Researcher: The target is an SCP2 domain-containing protein from the Bacteroidota/Chlorobiota group, possibly one domain of a longer chain: MNLNEIKESITKISEKSNKKFNSKLKFIFDDGVIFIDDTKDKIDINNNDCKAECSIKISNDNFHKLIKKELNVSLALINGDIIIEGDMSIAIKIAELFE
The binder is a nanobody of 120 residues, and this is the first parent sequence: QVQLVETGGGLVQAGGSLRLSCAASGNIFISILTGWFRQAPGKQRELVAAIFISGRTTYADSVKGRFTISRDNTKGSVYLQMNSLKPEDTAVYYCAALVAGPGRKTEAYWGRGTQVTVSS

A model of the two together, with the target as the first chain:
């Protein structure tokens, strides 16, 4: 799964979700970042490596498994396949979203 | 430094029950999630059950309806009630917790494990 395909997937997830983070998030993948600014009425999703309140590090392959429900998010977090840094209130919301 | 200690393992006949306990030593930490994981000889470690700080729970398909994870917020202990045990439940059971220090990345702590053996 390449970065463009991941960005499209995250965009679709955000459009279907009614969950509001009111924060700046950053996903860090093998080949780049996806920055999400959810601080305004319209969510902004782009590839700029900006400062975020919560950063999620995950490989492209593990992200693909996660959205296909082939990887359990709790096990991935415990094993260090997903590493979250920053605001833990946001981290909890992210972990619960992918359960 | 946080240490996790599992208790309650042992030998039980098929159809029996065991209750595992996981306690943290040291200072109180906010755990994002705590879970039970198991590893049988020659197998990879797998999720059994987990409980998030919110109280949401998740279970492996193989244990749904038989096992229950719970938390005592007063004691800070996490339990796994295992009912209707089968020989295929035989494994070392590990408690693990995901925490984060102030402004830090997520870190996991593992217990030493407790043996559960289910005889036919």
């Amino acid at each position: 799964m390449n970065l463009n395909e991941i960005k499209e997937s995250i965009t679709k997830i955000s459009e279907k979700s009614n969950k509001k983070f009111n924060s700046k998030l950053k996903f860090i993948f093998d080949d780049g970042v996806i920055f999400i600014d959810d601080t305004k009425d319209k969510i902004d999703i782009n590839n700029n490596d900006c400062k975020a309140e919560c950063s999620i590090k995950i490989s492209n392959d593990n992200f693909h498994k996660l959205i296909k429900k082939e990887l359990n998010v709790s096990l991935a977090l415990i094993n260090g396949d997903i590493i979250i840094e920053g605001d833990m209130s946001i981290a909890i919301k992210i972990a619960e979203l992918f359960e | 430094q946080v240490q996790l200690v599992e208790t309650g393992g042992g030998l039980v006949q098929a159809g029996g029950s065991l209750r595992l306990s996981c306690a943290a030593s040291g200072n109180i930490f906010i755990s994002i999630l705590t879970g039970w994981f198991r590893q049988a000889p020659g197998k990879q470690r797998e999720l059994v059950a987990a409980i998030f700080i919110s109280g949401r729970t998740t279970y492996a398909d193989s244990v749904k309806g038989r096992f229950t994870i719970s938390r005592d917020n007063t004691k800070g202990s996490v339990y796994l009630q295992m009912n209707s045990l089968k020989p295929e439940d035989t494994a070392v059971y590990y408690c693990a917790a995901l925490v984060a220090g102030p402004g830090r990345k997520t870190e996991a702590y593992w217990g030493r494990g407790t043996q559960v053996t289910v005889s036919s």
Where on the target does it sit, and how much of this is measured?

Modeller: None of it is measured: the structures are modelled, and every change in binding is a computed score on a predicted interface. Residues are numbered sequentially along each chain. The modelled site is largely greasy, with the target's Leu75, Leu77, Ile78, Met88 and Ile92 on helices and Ile83 and Ile84 on a strand. Acidic residues lie around it: Glu96 and Glu99 on one side, Glu85 on another. All three of the nanobody's CDR loops reach the site, as do framework residues Phe37, Leu47 and Trp110.

Researcher: Round one pairs Leu98 to Tyr with Arg104 to Leu, both in CDR3. Leu98 packs against the target's Leu77, while Arg104 only grazes Ile84, Glu85, Gly86 and Met88. Will the target be bound less tightly after these substitutions?

Modeller: Yes, less tightly, by the prediction, so the parent sequence stays. Tyr98 keeps Leu77 and adds a hydrogen bond to the backbone of the target's Ile84, and Leu104 settles on Gly86. However, the binder's Thr106 loses its backbone-to-backbone hydrogen bond with Ile84, which may cost more than the new contacts return.

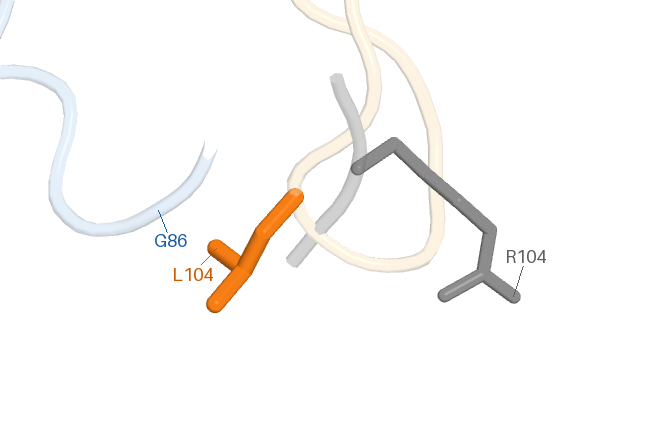
Arg104 to Leu beside the target's Gly86, with the old side chain gray, the new one orange and the target's residues blue. In every panel, a dashed line is a polar contact in that particular model; only those that persist from model to model count as bonds in the text.

Researcher: Round two takes Arg56 to Ser in CDR2 and Leu98 to Gly. Arg56 lies against the target's Glu96 and hydrogen-bonds to its backbone; Leu98 packs on Leu77. Is this variant predicted to bind the target more strongly?

Modeller: No, it appears to bind far more weakly, and the parent sequence is unchanged. Ser56 has only a faint contact with Glu96, and Gly98 only a faint one with Ile78. Serine is short and uncharged, so it probably answers an acidic residue poorly, and glycine has no side chain to pack. The pair can't be separated here.

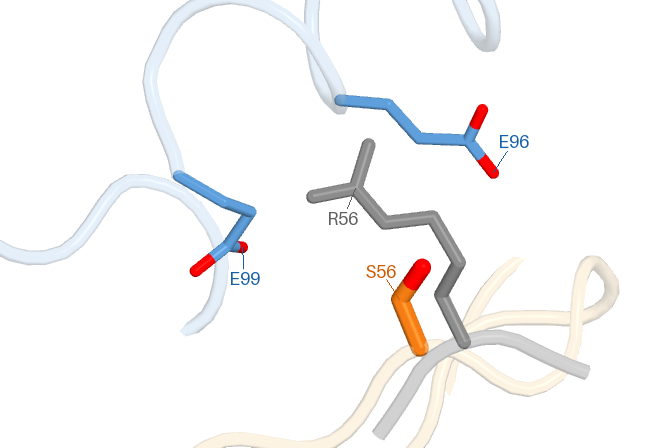
Arg56 to Ser near the target's Glu96 and Glu99.

Researcher: Round three changes CDR1: Ile32 to Asn and Leu33 to Phe. Ile32 packs on the target's Met88 and Ile92, Leu33 on Ser74 and Ile78. Is binding preserved, improved, or reduced?

Modeller: Reduced, and by a large predicted margin; the parent sequence stays. Asn32 holds Met88 but loses Ile92, while Phe33 touches the same residues as the leucine did. Arg56 even gains a salt bridge with Glu96. A likely factor is polar asparagine sitting against greasy neighbours, though the phenylalanine may share the blame.

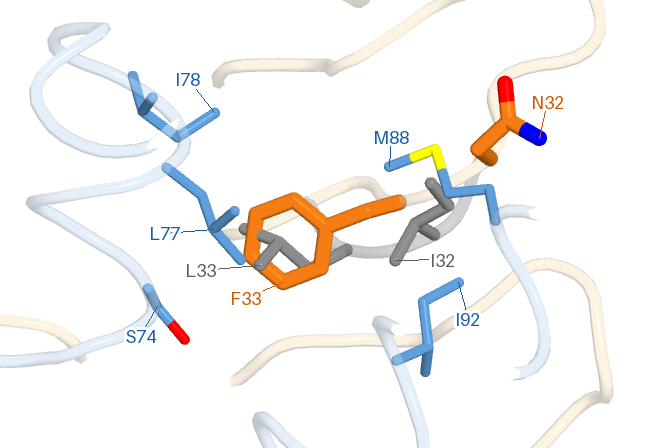
Ile32 to Asn and Leu33 to Phe, with the target's Ser74, Leu77, Ile78, Met88 and Ile92.

Researcher: Round four brings Thr106 to Asp and Ala108 to Gln in CDR3. Thr106 hydrogen-bonds to Ile84 through both backbone and side chain, and packs on Ile84 and Met88. Ala108 packs on Ile78. Would these be a gain or a loss for binding to the target?

Modeller: A loss, and a large one in the model, so neither is carried forward. The new side chains can't be placed with confidence, so there are no reliable contacts to describe. A negative charge and a bulkier polar group plausibly suit this greasy stretch badly.

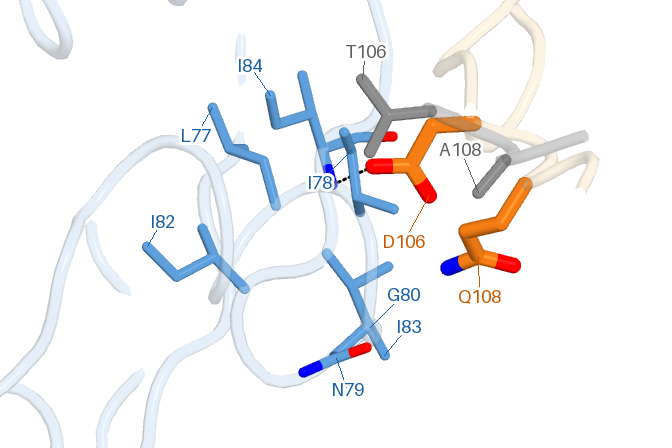
Thr106 to Asp and Ala108 to Gln, with target residues including Ile78, Ile83 and Ile84.

Researcher: Round five combines Phe29 to Ser, Thr34 to Met, Phe52 to Trp and Ile53 to Val. Phe29 and Thr34 make no lasting contact. Phe52 packs on the target's Ala95, Glu96 and Glu99, and Ile53 on Ile92. Is binding lost with this set?

Modeller: No, it's predicted to be preserved, about level with the parent sequence, which stays in place. Trp52 now packs on Leu77, Ile92 and Ala95, but Val53 has only a weak hold on Ile92. Nearby, Ser54 loses its hydrogen bond to Glu96 and Thr58 its packing on Glu99. Gains and losses may simply offset each other.

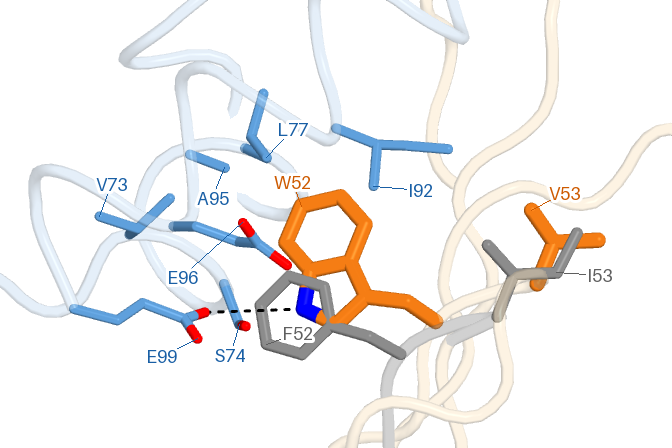
Phe52 to Trp and Ile53 to Val, near the target's Leu77, Ile92, Ala95, Glu96 and Glu99.

Researcher: For round six I'm planning to introduce Ile30 to Ser and Lys105 to Arg. Ile30 has no steady contact; Lys105 packs on the target's Ile83 and Glu85. What happens to binding?

Modeller: Binding increases, according to the prediction, and both substitutions join the parent sequence. Arg105 still packs on Ile83, though its packing on Glu85 is no longer seen, and Phe37 picks up Ser74. Arginine keeps the positive charge near Glu85, but the contacts don't really explain the gain.

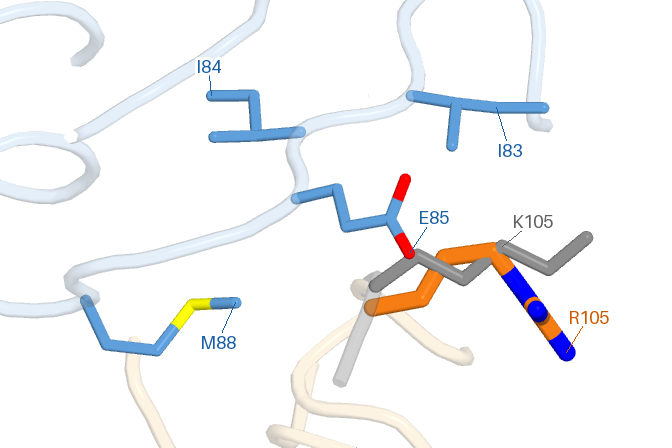
Lys105 to Arg beside the target's Ile83, Ile84, Glu85 and Met88.

Researcher: Round seven holds Thr34 to Met, Phe52 to Trp, Ser54 to Thr and Ala100 to Gly. Thr34 is still without a steady contact. Phe52 packs on Ala95 and Glu96, Ser54 hydrogen-bonds to Glu96, and Ala100 packs on Met88. Will the target be bound less tightly?

Modeller: No, more tightly, as modelled, and all four enter the parent sequence. Trp52 packs on Leu77, Ile92 and Ala95 and hydrogen-bonds to Glu99. Thr54 packs on Ile92, Arg56 forms a salt bridge with Glu96, and Gly100 touches Met88 only lightly. Tryptophan is large and aromatic yet can still hydrogen-bond, which probably suits a greasy patch edged with acid. Still, it came out level in round five, so it can't take the credit alone.

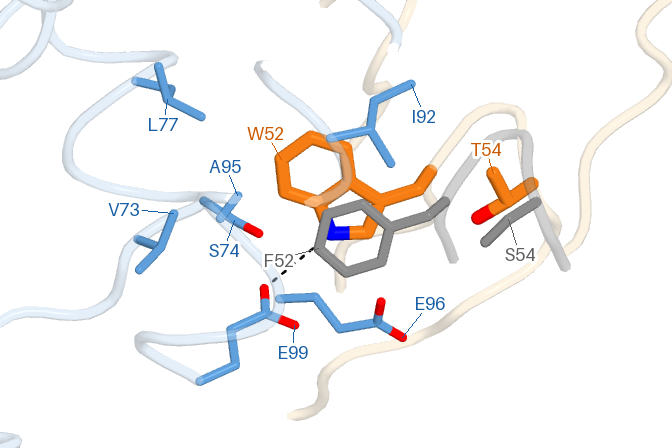
Phe52 to Trp and Ser54 to Thr, with the target's Leu77, Ile92, Ala95, Glu96 and Glu99.

Researcher: Round eight takes Thr58 to Leu, Ala96 to Pro, Gly101 to Tyr and Gly103 to Lys. Ala96 packs on the target's Ile78. The others touch lightly: Thr58 on Asn72 and Glu99, Gly101 on Gly86 and Met88, Gly103 on Glu85. Is this variant predicted to bind more strongly?

Modeller: No, it appears to bind more weakly, and the parent sequence stands. Pro96 keeps Ile78, and the other three still make only light contacts. Elsewhere, Leu98 loses Ile78 and Arg105 loses Glu85. Greasy leucine is probably a poor partner for polar Asn72, but four changes came together.

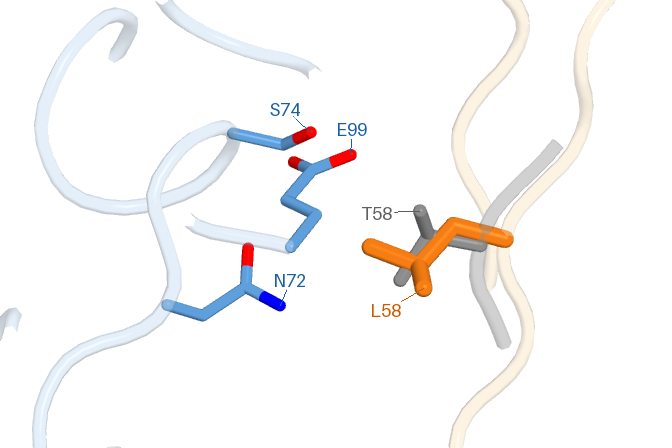
Thr58 to Leu near the target's Asn72, Ser74 and Glu99.

Researcher: Round nine is Thr58 to Asn with Val99 to Thr. Thr58 lightly touches Asn72 and Glu99; Val99 has no steady contact. Is binding preserved, improved, or reduced?

Modeller: Preserved, on the computed ranking, so the parent sequence doesn't change. Asn58 gains a hydrogen bond to the target's Asn72, a sensible match of polar groups, but it brings no visible benefit here.

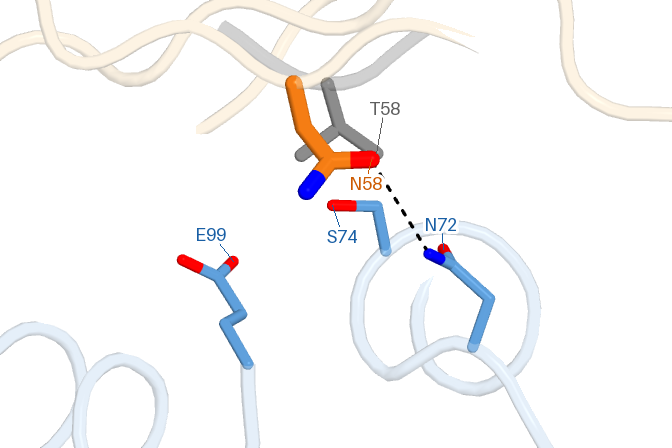
Thr58 to Asn facing the target's Asn72, Ser74 and Glu99.

Researcher: Round ten keeps Thr58 to Asn but pairs it with Phe29 to Ser. Phe29 makes no steady contact, and Thr58 has the same light ones. Would this be a gain or a loss?

Modeller: Neither one, as predicted; the parent sequence remains. This time Asn58 only brushes Asn72 and Glu99, without the hydrogen bond, while Trp52 adds packing on Glu99. With so little changed at the interface, a level result is unsurprising.

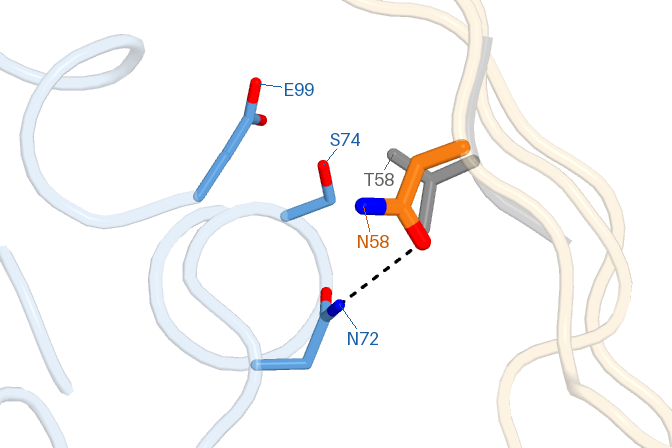
Thr58 to Asn, paired with Phe29 to Ser, near the target's Asn72, Ser74 and Glu99.

Researcher: Round eleven has Ile32 to Lys and Gly101 to Ala. Ile32 packs on the target's Met88, and Gly101 lightly touches Gly86 and Met88. Is binding lost?

Modeller: Yes, binding is predicted to decline, and the parent sequence stays. Lys32 still packs on Met88, but Ala101 has no steady contact. Placing a charge against a greasy methionine is the likelier problem, though the alanine can't be ruled out.

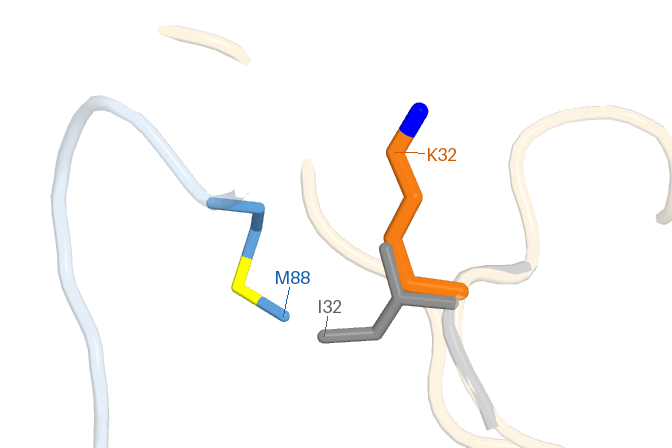
Ile32 to Lys beside the target's Met88.

Researcher: In round twelve I'm planning to introduce Arg56 to Phe, Ala96 to Met, Pro102 to Thr and Arg104 to Asp. Arg56 now has salt bridges with Glu96 and Glu99. Ala96 packs on Ile78, Pro102 grazes Gly86, and Arg104 grazes Ile84, Glu85, Gly86 and Met88. What happens to binding?

Modeller: Binding decreases sharply in the prediction, so none is kept. Phe56 packs on Glu99, but the salt bridges are gone. Met96 keeps Ile78, Asp104 stays at the fringe, and Thr102 has no steady contact. Two positive charges disappear near acidic residues and a negative one arrives, which likely hurts.

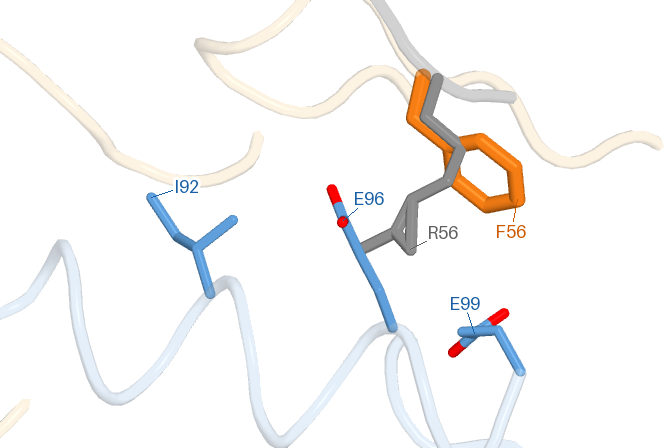
Arg56 to Phe near the target's Ile92, Glu96 and Glu99.

Researcher: Round thirteen is Leu33 to Val, Thr54 to Ser, Ala96 to Leu and Gly101 to Gln. Leu33 packs on the target's Ser74, Leu77 and Ile78, Thr54 on Ile92, and Ala96 on Ile78; Gly101 lightly touches Gly86 and Met88. Will the target be bound less tightly?

Modeller: Yes, much less tightly, in the model's estimate, and the parent sequence holds. Val33 only skims Ser74 and Ile78. Ser54 swaps Ile92 for a hydrogen bond to Glu96, Leu96 keeps Ile78, and Gln101 is as peripheral as the glycine. Arg56 also loses its salt bridge with Glu96. Valine is smaller than leucine and probably fills the space less well, but the set can't be untangled.

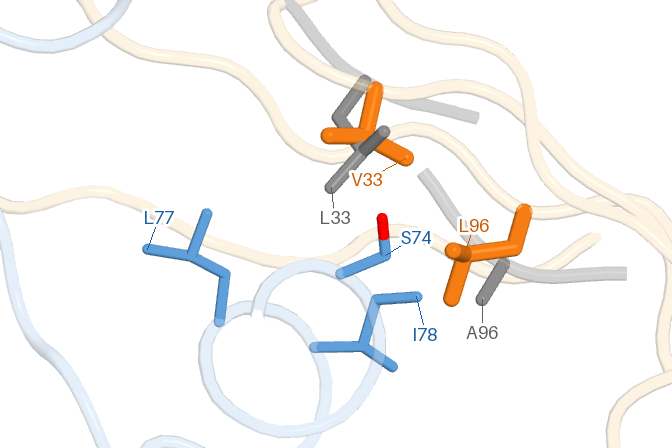
Leu33 to Val and Ala96 to Leu, with the target's Ser74, Leu77 and Ile78.

Researcher: Round fourteen takes Arg56 to Lys, Pro102 to Leu, Arg104 to Tyr and Thr106 to Met. Arg56 has its salt bridges with Glu96 and Glu99, and Thr106 its backbone and side-chain hydrogen bonds to Ile84. Pro102 and Arg104 sit at the fringe, around Gly86. Is this variant predicted to bind more strongly?

Modeller: No, it appears to bind far more weakly, and the parent sequence stays. Lys56 packs on Glu96, but no salt bridge is seen. Met106 keeps the backbone hydrogen bond and the packing, yet loses the side-chain hydrogen bond, which methionine can't readily replace. Leu102 moves onto Asp87, and Tyr104 remains peripheral. Any of these could contribute.

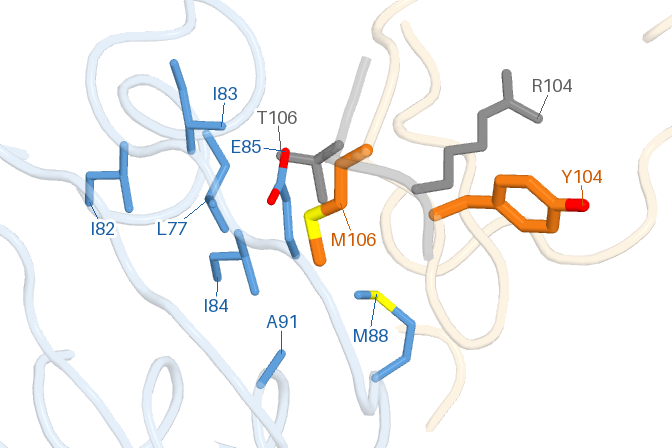
Thr106 to Met and Arg104 to Tyr, with target residues including Ile83, Ile84, Glu85 and Met88.

Researcher: Round fifteen joins Phe29 to Ser, Ser31 to Ile, Thr58 to Asn and Gly101 to Pro. Phe29 and Ser31 have no steady contact. Thr58 lightly touches Asn72 and Glu99, and Gly101 does the same with Gly86 and Met88. Is binding preserved, improved, or reduced?

Modeller: Improved, by the prediction, and all four are carried into the parent sequence. Asn58 hydrogen-bonds to Asn72, Pro101 keeps the light contacts, and neighbouring Gly103 gains a backbone-to-backbone hydrogen bond with Gly86. Phe29 to Ser and Thr58 to Asn were level together in round ten, so the gain probably needs Ser31 to Ile, Gly101 to Pro, or both.

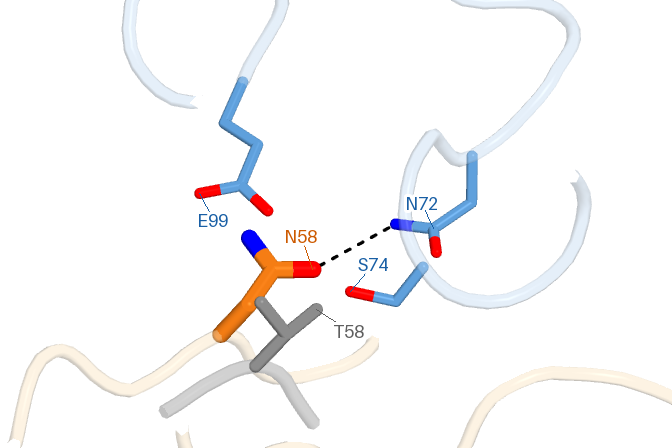
Thr58 to Asn, in the set with Gly101 to Pro, near the target's Asn72, Ser74 and Glu99.

Researcher: Round sixteen is Ile32 to Leu, Arg56 to Leu, Leu98 to Asp and Gly103 to Glu. Ile32 packs on Met88, Arg56 has salt bridges with Glu96 and Glu99, Leu98 packs on Leu77, and Gly103 has its backbone hydrogen bond with Gly86. Would this be a gain or a loss?

Modeller: A loss, and a large one as computed, so the parent sequence stays. Leu32 and Asp98 keep their contacts, but Leu56 has none that lasts and Glu103 loses the backbone hydrogen bond. Trp52 also gives up Ile92, Ala95 and Glu99. Losing the positive charge opposite two glutamates is a likely contributor.

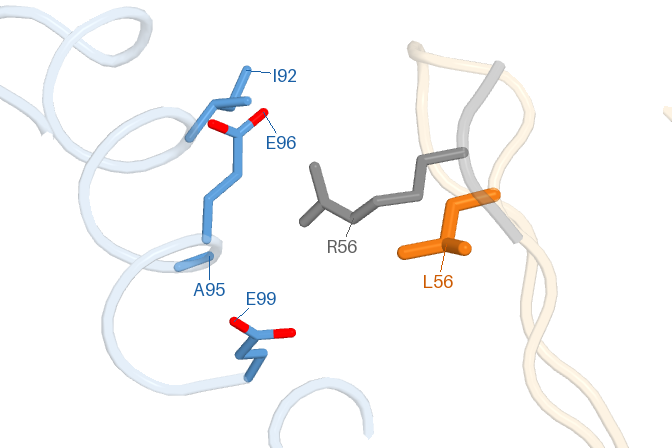
Arg56 to Leu near the target's Ile92, Ala95, Glu96 and Glu99.

Researcher: Which sequence comes out best overall?

Modeller: The parent sequence from round fifteen, predicted to bind far better than the starting one: QVQLVETGGGLVQAGGSLRLSCAASGNISSIILMGWFRQAPGKQRELVAAIWITGRTNYADSVKGRFTISRDNTKGSVYLQMNSLKPEDTAVYYCAALVGPPGRRTEAYWGRGTQVTVSS

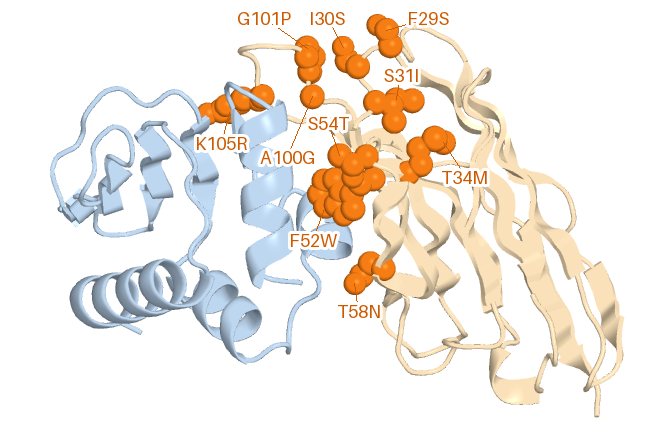
The whole complex, with the target pale blue, the nanobody pale orange and the side chains that differ from the start shown as orange spheres.

Researcher: What does this target want from a binder?

Modeller: The predictions favor a greasy centre with positive charge at its acidic edges. Arginine at 56 faces Glu96 and Glu99; serine, phenylalanine, lysine and leucine there all fell in sets that did far worse, though never alone. Position 105 favors a positive charge near Glu85, with arginine in an improved pair.

For the greasy patch, keep isoleucine at 32 and leucine at 33 and 98; every replacement tried there sat in a losing set. Avoid polar or charged groups at 32. Tryptophan at 52 looks useful, but its benefit depends on its partners. Small alanines at 96 and 108 suit Ile78, and no larger replacement helped.

Threonine at 106 is worth protecting for its hydrogen bonds to Ile84. Asparagine at 58 is tolerated opposite Asn72, while proline at 101 appears only in a winning set. Glycine at 103 pairs with Gly86 through its backbone, and both charged replacements came in losing sets. Most of these changes travelled in groups, so each lesson is a lead to test singly, not a settled rule.